# Substitutions in a minibinder against 7,8-dihydroneopterin aldolase

The binder covered a patch of exposed strands, an adjoining helical segment and nearby loops on 7,8-dihydroneopterin aldolase from a Gammaproteobacteria bacterium. All structures and changes in binding described here were computed, and none was measured.

Target sequence: MRIEIERLRVDATIGAYAEERLIEQTLWLDITLDYEAELATATDTFEHAVDYDALTRRLSAYVKESKFVLIETAAKRCCDFLFESFPVRSVTVVVSKPSALERAETVRAIAQKPDQ

Starting binder, 88 residues: SSEERAAAILRAAAEELRARLEADVERVREENKDSDDPAAVEREINRLYEFYNRRANLLIKAFAEPLRELSGEELEEALRERFREIIQ

In the starting model, binder helix 1 lay against target Glu19, Leu22 and Ile23 and reached Asp11. Helix 2 ran across target Arg7, Arg9, Gln25, Thr26 and Trp28, beside the Pro98–Ser99 backbone.

## Mutant 1

Predicted affinity for the target was reduced after the binder substitutions Leu10 to Phe and Tyr49 to Thr. Leu10, in helix 1, had rested on target Glu19, Leu22 and Ile23, and Tyr49, in helix 2, on target Arg9 and Trp28. The mutant could not be placed reliably. Losing the tyrosine ring may have been costly, but this was not tested alone.

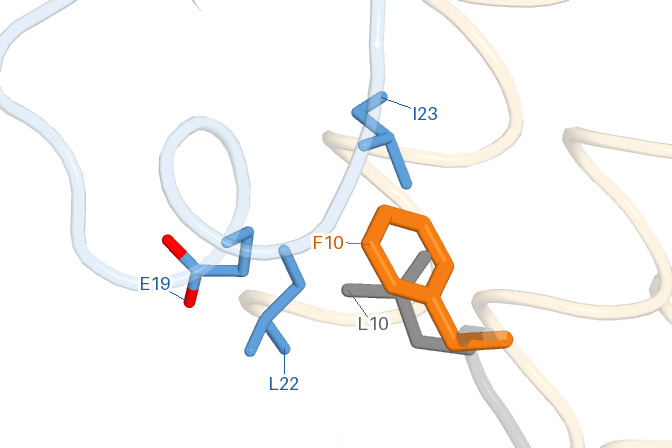
Leu10 to Phe beside target Glu19, Leu22 and Ile23, with the old side chain gray, the new one orange and target residues blue. Here and below, any dashes link polar atoms that lie close in one sampled model; some don't hold up in repeat predictions, and the text doesn't count them.

## Mutant 2

When the binder carried Ala7 to Met, Arg18 to Tyr and Asn53 to Phe, its computed affinity fell sharply. Ala7 had grazed target Leu22, Arg18 had formed a salt bridge with target Asp11, and Asn53 had hydrogen-bonded to the target backbone at Thr26 and Pro98. No dependable arrangement emerged, plausibly because tyrosine lacks the charge and phenylalanine the amide for those interactions.

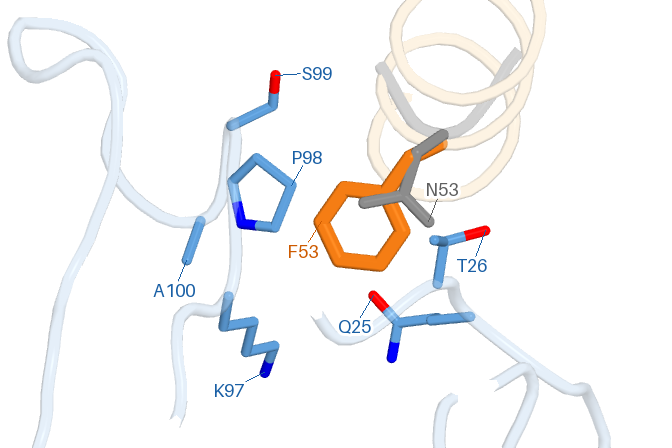
Asn53 to Phe, superimposed on the earlier design's pose, near target Gln25, Thr26 and Pro98.

## Mutant 3

In the mutant combining Glu50 to Asp and Asn57 to Gln, the binder's predicted hold was weaker. In helix 2, Glu50 had paired with target Arg7 and leaned on Trp28, while Asn57 had hydrogen-bonded to the target Ser99 backbone. The new binding geometry was uncertain, so contacts could not explain the loss.

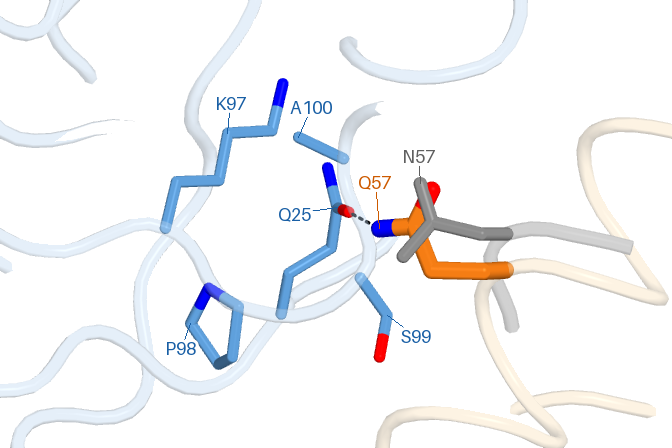
Asn57 to Gln near target Gln25, Ser99 and Ala100.

## Mutant 4

When Glu50 to Asp was paired with Asn57 to Arg, modelled recognition of the target deteriorated. The complex was again too uncertain to interpret. The shortened acid, shared with mutant 3, was a possible common cause. The starting binder remained the best design so far.

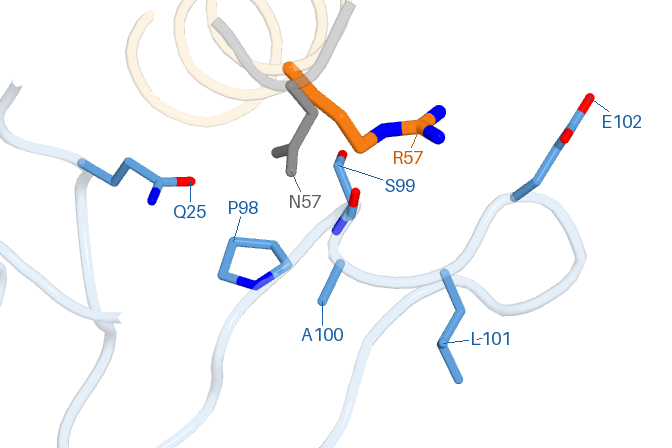
Asn57 to Arg near target Gln25 and Pro98 through Glu102.

## Mutant 5

With Arg54 to Ala, the binder was predicted to hold the target about as firmly. Trimming this helix 2 side chain removed most of its contact with target Ser99, and binder Asn53 lost its hydrogen bond to the target Pro98 backbone. The arginine seemed dispensable, but the substitution was not kept.

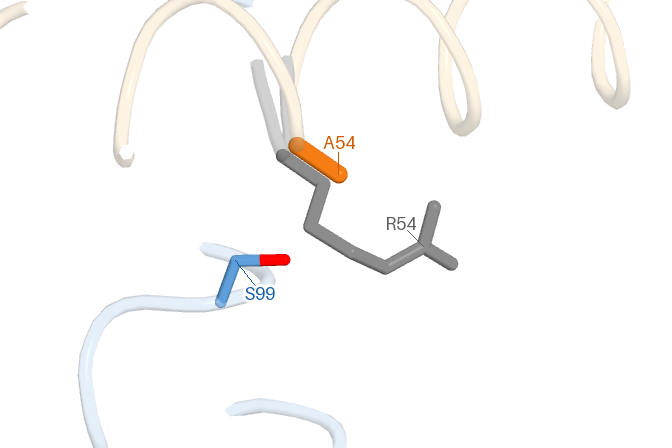
Arg54 to Ala beside target Ser99.

## Mutant 6

Computed affinity improved after Arg11 to Ile. Both side chains only brushed target Leu22 from helix 1. Elsewhere, binder Asn46 left target Trp28, and binder Asn57 lost its bond to the target Ser99 backbone. The contacts did not explain the gain, although a nonpolar residue may be a better neighbour for leucine. This mutant became the best design so far.

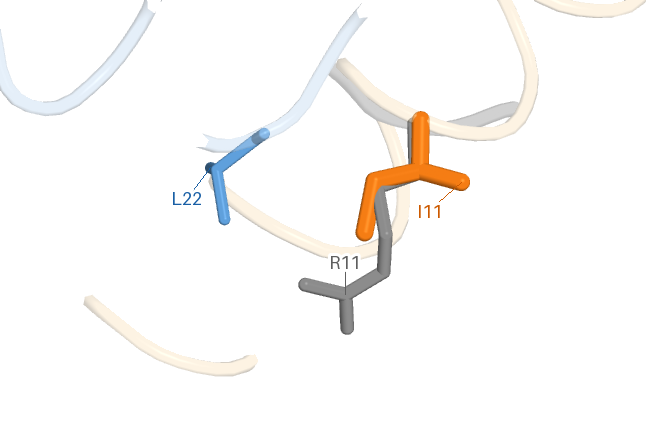
Arg11 to Ile beside target Leu22.

## Mutant 7

When the binder carried Glu42 to Gln and Phe63 to Tyr, its predicted affinity fell. Neutralising position 42 removed a salt bridge to target Arg9, which also exchanged a hydrogen bond with binder Asn46 for one with Tyr49. At the far end of helix 2, Tyr63 settled against target Glu19. Either substitution could have been responsible, and both were dropped.

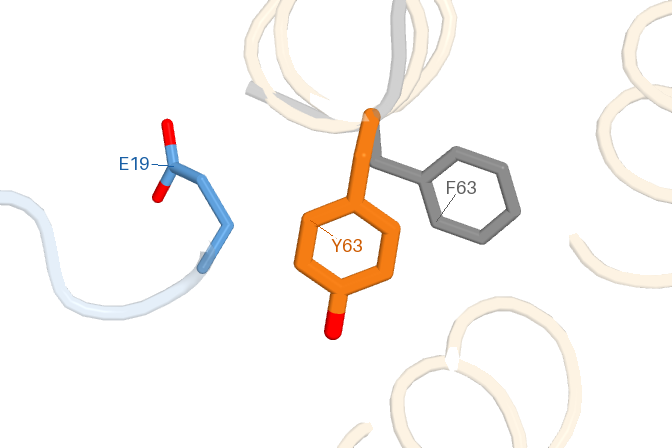
Phe63 to Tyr beside target Glu19.

## Mutant 8

In the mutant with Glu50 to Asp alone, the modelled hold on the target was weaker. Asp50 kept the salt bridge to target Arg7 but hydrogen-bonded to Trp28 instead of lying against it. Binder Asn46 and Asn57 regained the contacts lost in mutant 6, while Asn46 lost its hydrogen bond to target Arg9. The exchange was apparently unfavourable in this background, and the mutant was set aside.

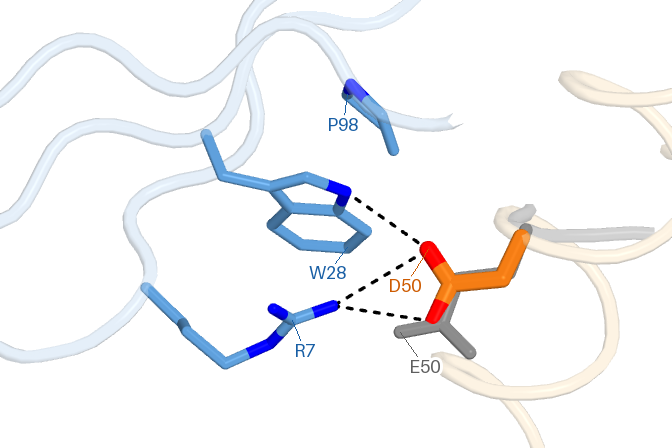
Glu50 to Asp near target Arg7, Trp28 and Pro98.

## Mutant 9

When Leu21 to Val, Asn53 to Gln and Asn57 to Gln were made, predicted recognition improved. Position 21 had no lasting target contact with either residue. Both glutamines hydrogen-bonded to target Gln25. Gln53 also preserved the bonds to the target Thr26 and Pro98 backbone, and Gln57 fitted against target Ser99 and Ala100.

The longer amides probably reached this polar surface better, outweighing the lost links from binder Glu42 and Asn46 to target Arg9, although no substitution was isolated. All three were carried forward.

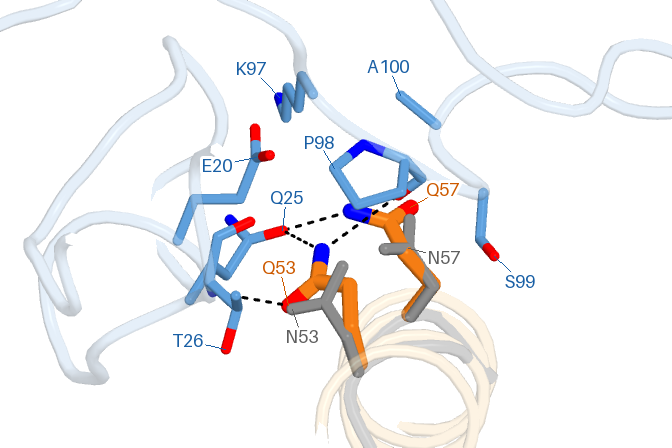
Asn53 to Gln and Asn57 to Gln near target Gln25, Thr26 and Pro98 through Ala100.

## Mutant 10

With Leu10 to Phe and Lys61 to Arg, the binder was expected to hold the target about as firmly. Phe10 retained target Glu19 and Ile23 but gave up Leu22, while Arg61 only skimmed the target from Ser99 to Glu102. Binder Ile60 and Phe63 gained contact with target Glu19, and Ile60 left Gln25. These shifts may have cancelled out, and neither substitution was retained.

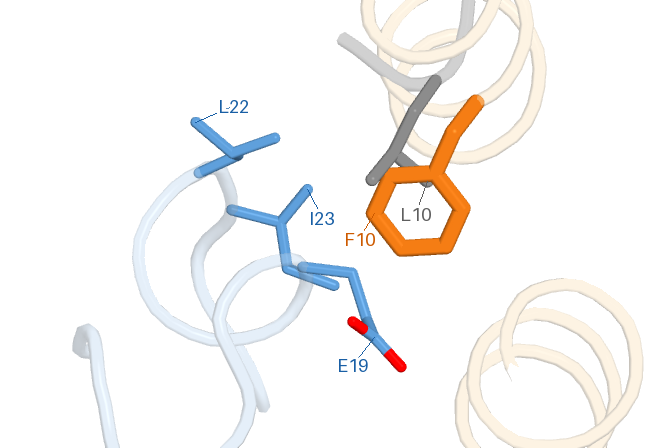
Leu10 to Phe beside target Glu19, Leu22 and Ile23.

## Mutant 11

Predicted affinity improved after Glu50 to Asp and Arg54 to Ala. Asp50 kept the salt bridge to target Arg7 and now both hydrogen-bonded to Trp28 and rested against it. Ala54 largely withdrew from target Ser99.

Neither substitution had helped alone in earlier backgrounds. The neighbouring alanine or the new glutamines may have let the shorter acid sit closer to the indole ring. The pair joined the best design so far.

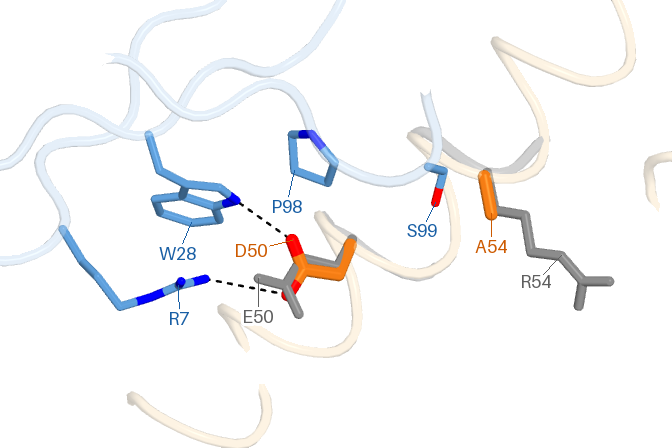
Glu50 to Asp and Arg54 to Ala near target Arg7, Trp28, Pro98 and Ser99.

## Mutant 12

When the binder carried Gln53 to Asn and Gln57 to His, its computed affinity fell steeply. Asn53 hydrogen-bonded to target Thr26 but lacked the former backbone bonds, and His57 still lay against target Ser99 and Ala100. Neither bonded to target Gln25, suggesting that filling the space could not replace well-positioned amides. Both glutamines were therefore retained.

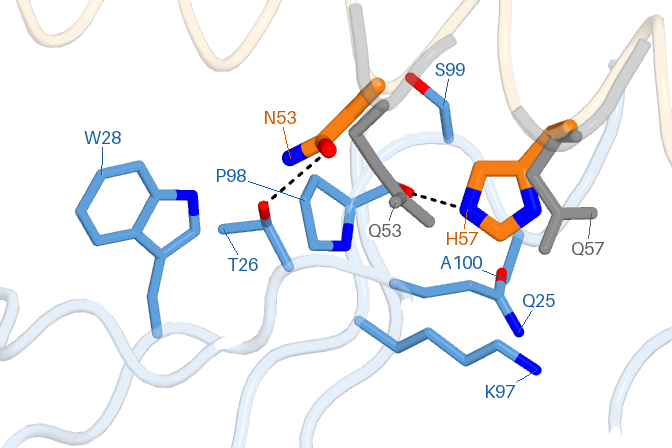
Gln53 to Asn and Gln57 to His near target Gln25, Thr26, Pro98 and Ser99.

## Mutant 13

In the mutant with Gln57 to Lys, Ile60 to Leu and Ala64 to Thr, the predicted hold was far weaker. Lys57 traded the bond to target Gln25 for bonds to the target backbone at Pro98, Leu101 and Ala104. Leu60 and Thr64 kept their predecessors' partners, but binder Asn46 and Asp50 lost contact with target Trp28. The new bonds apparently did not compensate for these losses, and the mutant was discarded.

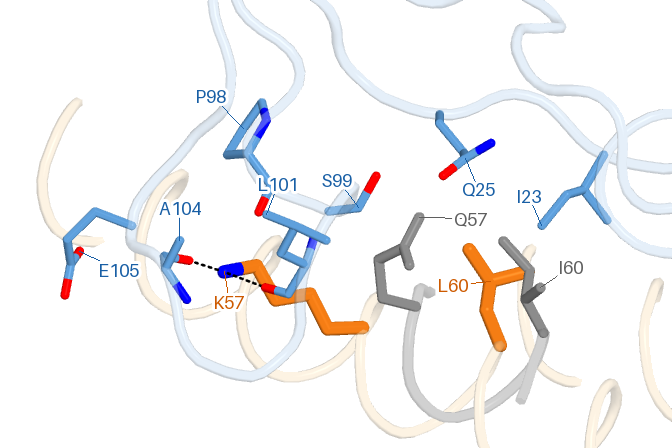
Gln57 to Lys and Ile60 to Leu near target Ile23, Gln25, Pro98, Leu101 and Ala104.

## Mutant 14

When Ala14 to Leu and Gln53 to Glu were made, modelled recognition deteriorated greatly. No trustworthy placement was obtained. Leucine may have crowded target Ile23, against which Ala14 had fitted. Glutamate, unlike glutamine, normally cannot donate a side-chain hydrogen bond to a backbone carbonyl, which may have broken the links to target Thr26 and Pro98. Neither substitution was kept.

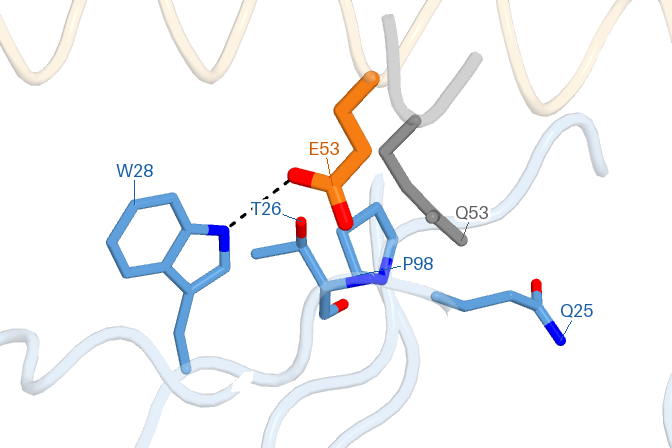
Gln53 to Glu near target Gln25, Thr26, Trp28 and Pro98.

## Mutant 15

With Lys33 to Pro and Ile60 to Met, the binder was predicted to hold the target more firmly. Met60 kept the contacts with target Glu20, Ile23 and Gln25 and extended to Glu19. Binder Ala7 and Phe63 closed onto target Leu22, and Phe63 also met Glu19. Flexible methionine may have seated both helices better, while Pro33, which did not engage the target, may have stiffened its loop. Both were carried forward.

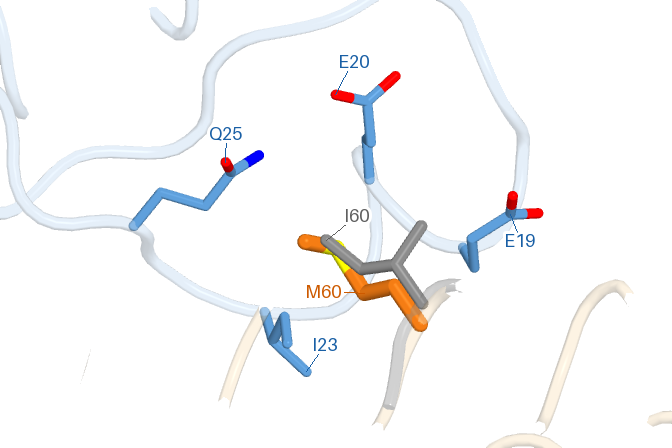
Ile60 to Met beside target Glu19, Glu20, Ile23 and Gln25.

## Mutant 16

Computed affinity was reduced after Leu10 to Phe, Met60 to Ile and Lys61 to Arg. Positions 10 and 60 kept their partners, and Arg61 gained a hydrogen bond to the target Ser99 backbone. However, binder Ala7 drew away from target Leu22, and binder Arg18 no longer lay against target Asp11. Helix 1 may have fitted less closely, and the best design so far was unchanged.

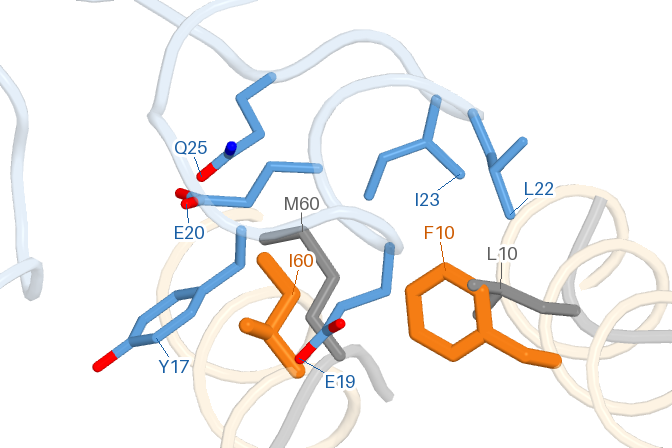
Met60 to Ile and Leu10 to Phe near target Glu19, Glu20, Leu22, Ile23 and Gln25.

## Mutant 17

When the binder carried Ala19 to Arg and Met60 to Ile, its predicted affinity fell. Binder position 19 formed no stable target contact, and Ile60 did not reach target Glu19. Binder Ala7 and Leu10 lost target Leu22, and binder Tyr52 lost its bond to the target Glu24 backbone. Together with mutants 15 and 16, this suggested a preference for Met60, although that position was never changed alone. The mutant was not retained.

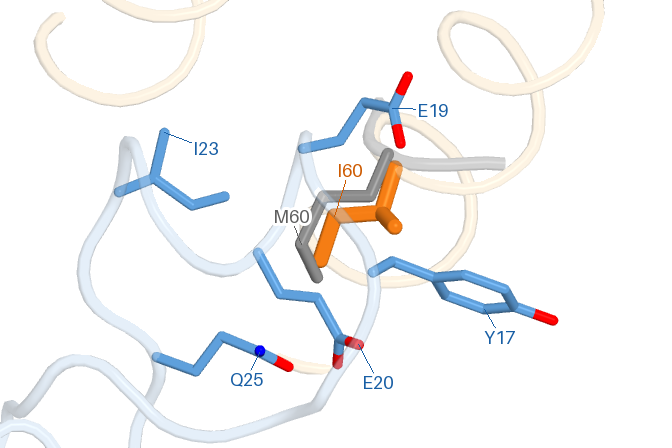
Met60 to Ile near target Glu19, Glu20, Ile23 and Gln25.

## Final design and interface preferences

Mutant 15 was the best overall and was predicted to bind far better than the starting design. It carried Arg11 to Ile, Leu21 to Val, Lys33 to Pro, Glu50 to Asp, Asn53 to Gln, Arg54 to Ala, Asn57 to Gln and Ile60 to Met, and its interface was modelled with confidence.

Final sequence: SSEERAAAILIAAAEELRARVEADVERVREENPDSDDPAAVEREINRLYDFYQARAQLLMKAFAEPLRELSGEELEEALRERFREIIQ

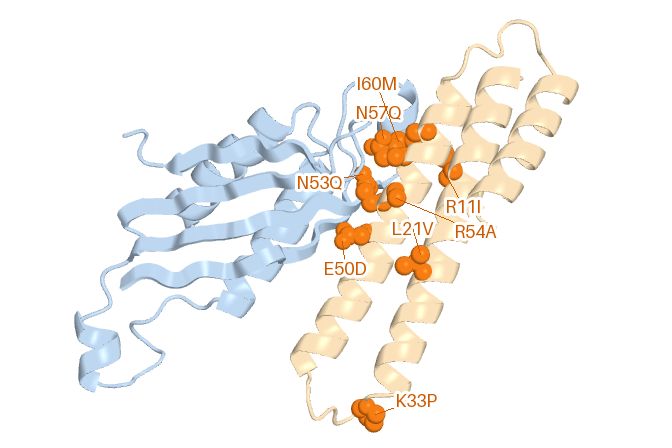
The whole final complex, with the target pale blue, the binder pale orange and side chains that differ from the start as orange spheres.

At the polar centre, the predictions favoured glutamines at binder positions 53 and 57, both bonding to target Gln25, with Gln53 also reaching the target backbone. Along the strands, the favoured design kept binder Arg18 opposite target Asp11 and Glu24, and aromatic Tyr49 over target Arg9 and Trp28. An acid at binder position 50 faced target Arg7, with aspartate preferred only alongside Ala54 and the glutamines.

Around target Glu19, Leu22 and Ile23, the predictions favoured a nonpolar binder face of Leu10, Ile11, Met60 and Phe63, with small alanines at 7 and 14. They disfavoured mutants that enlarged those alanines, removed the amide at 53 or 57, or pulled position 50 away from target Trp28, although most of this evidence came from combined substitutions.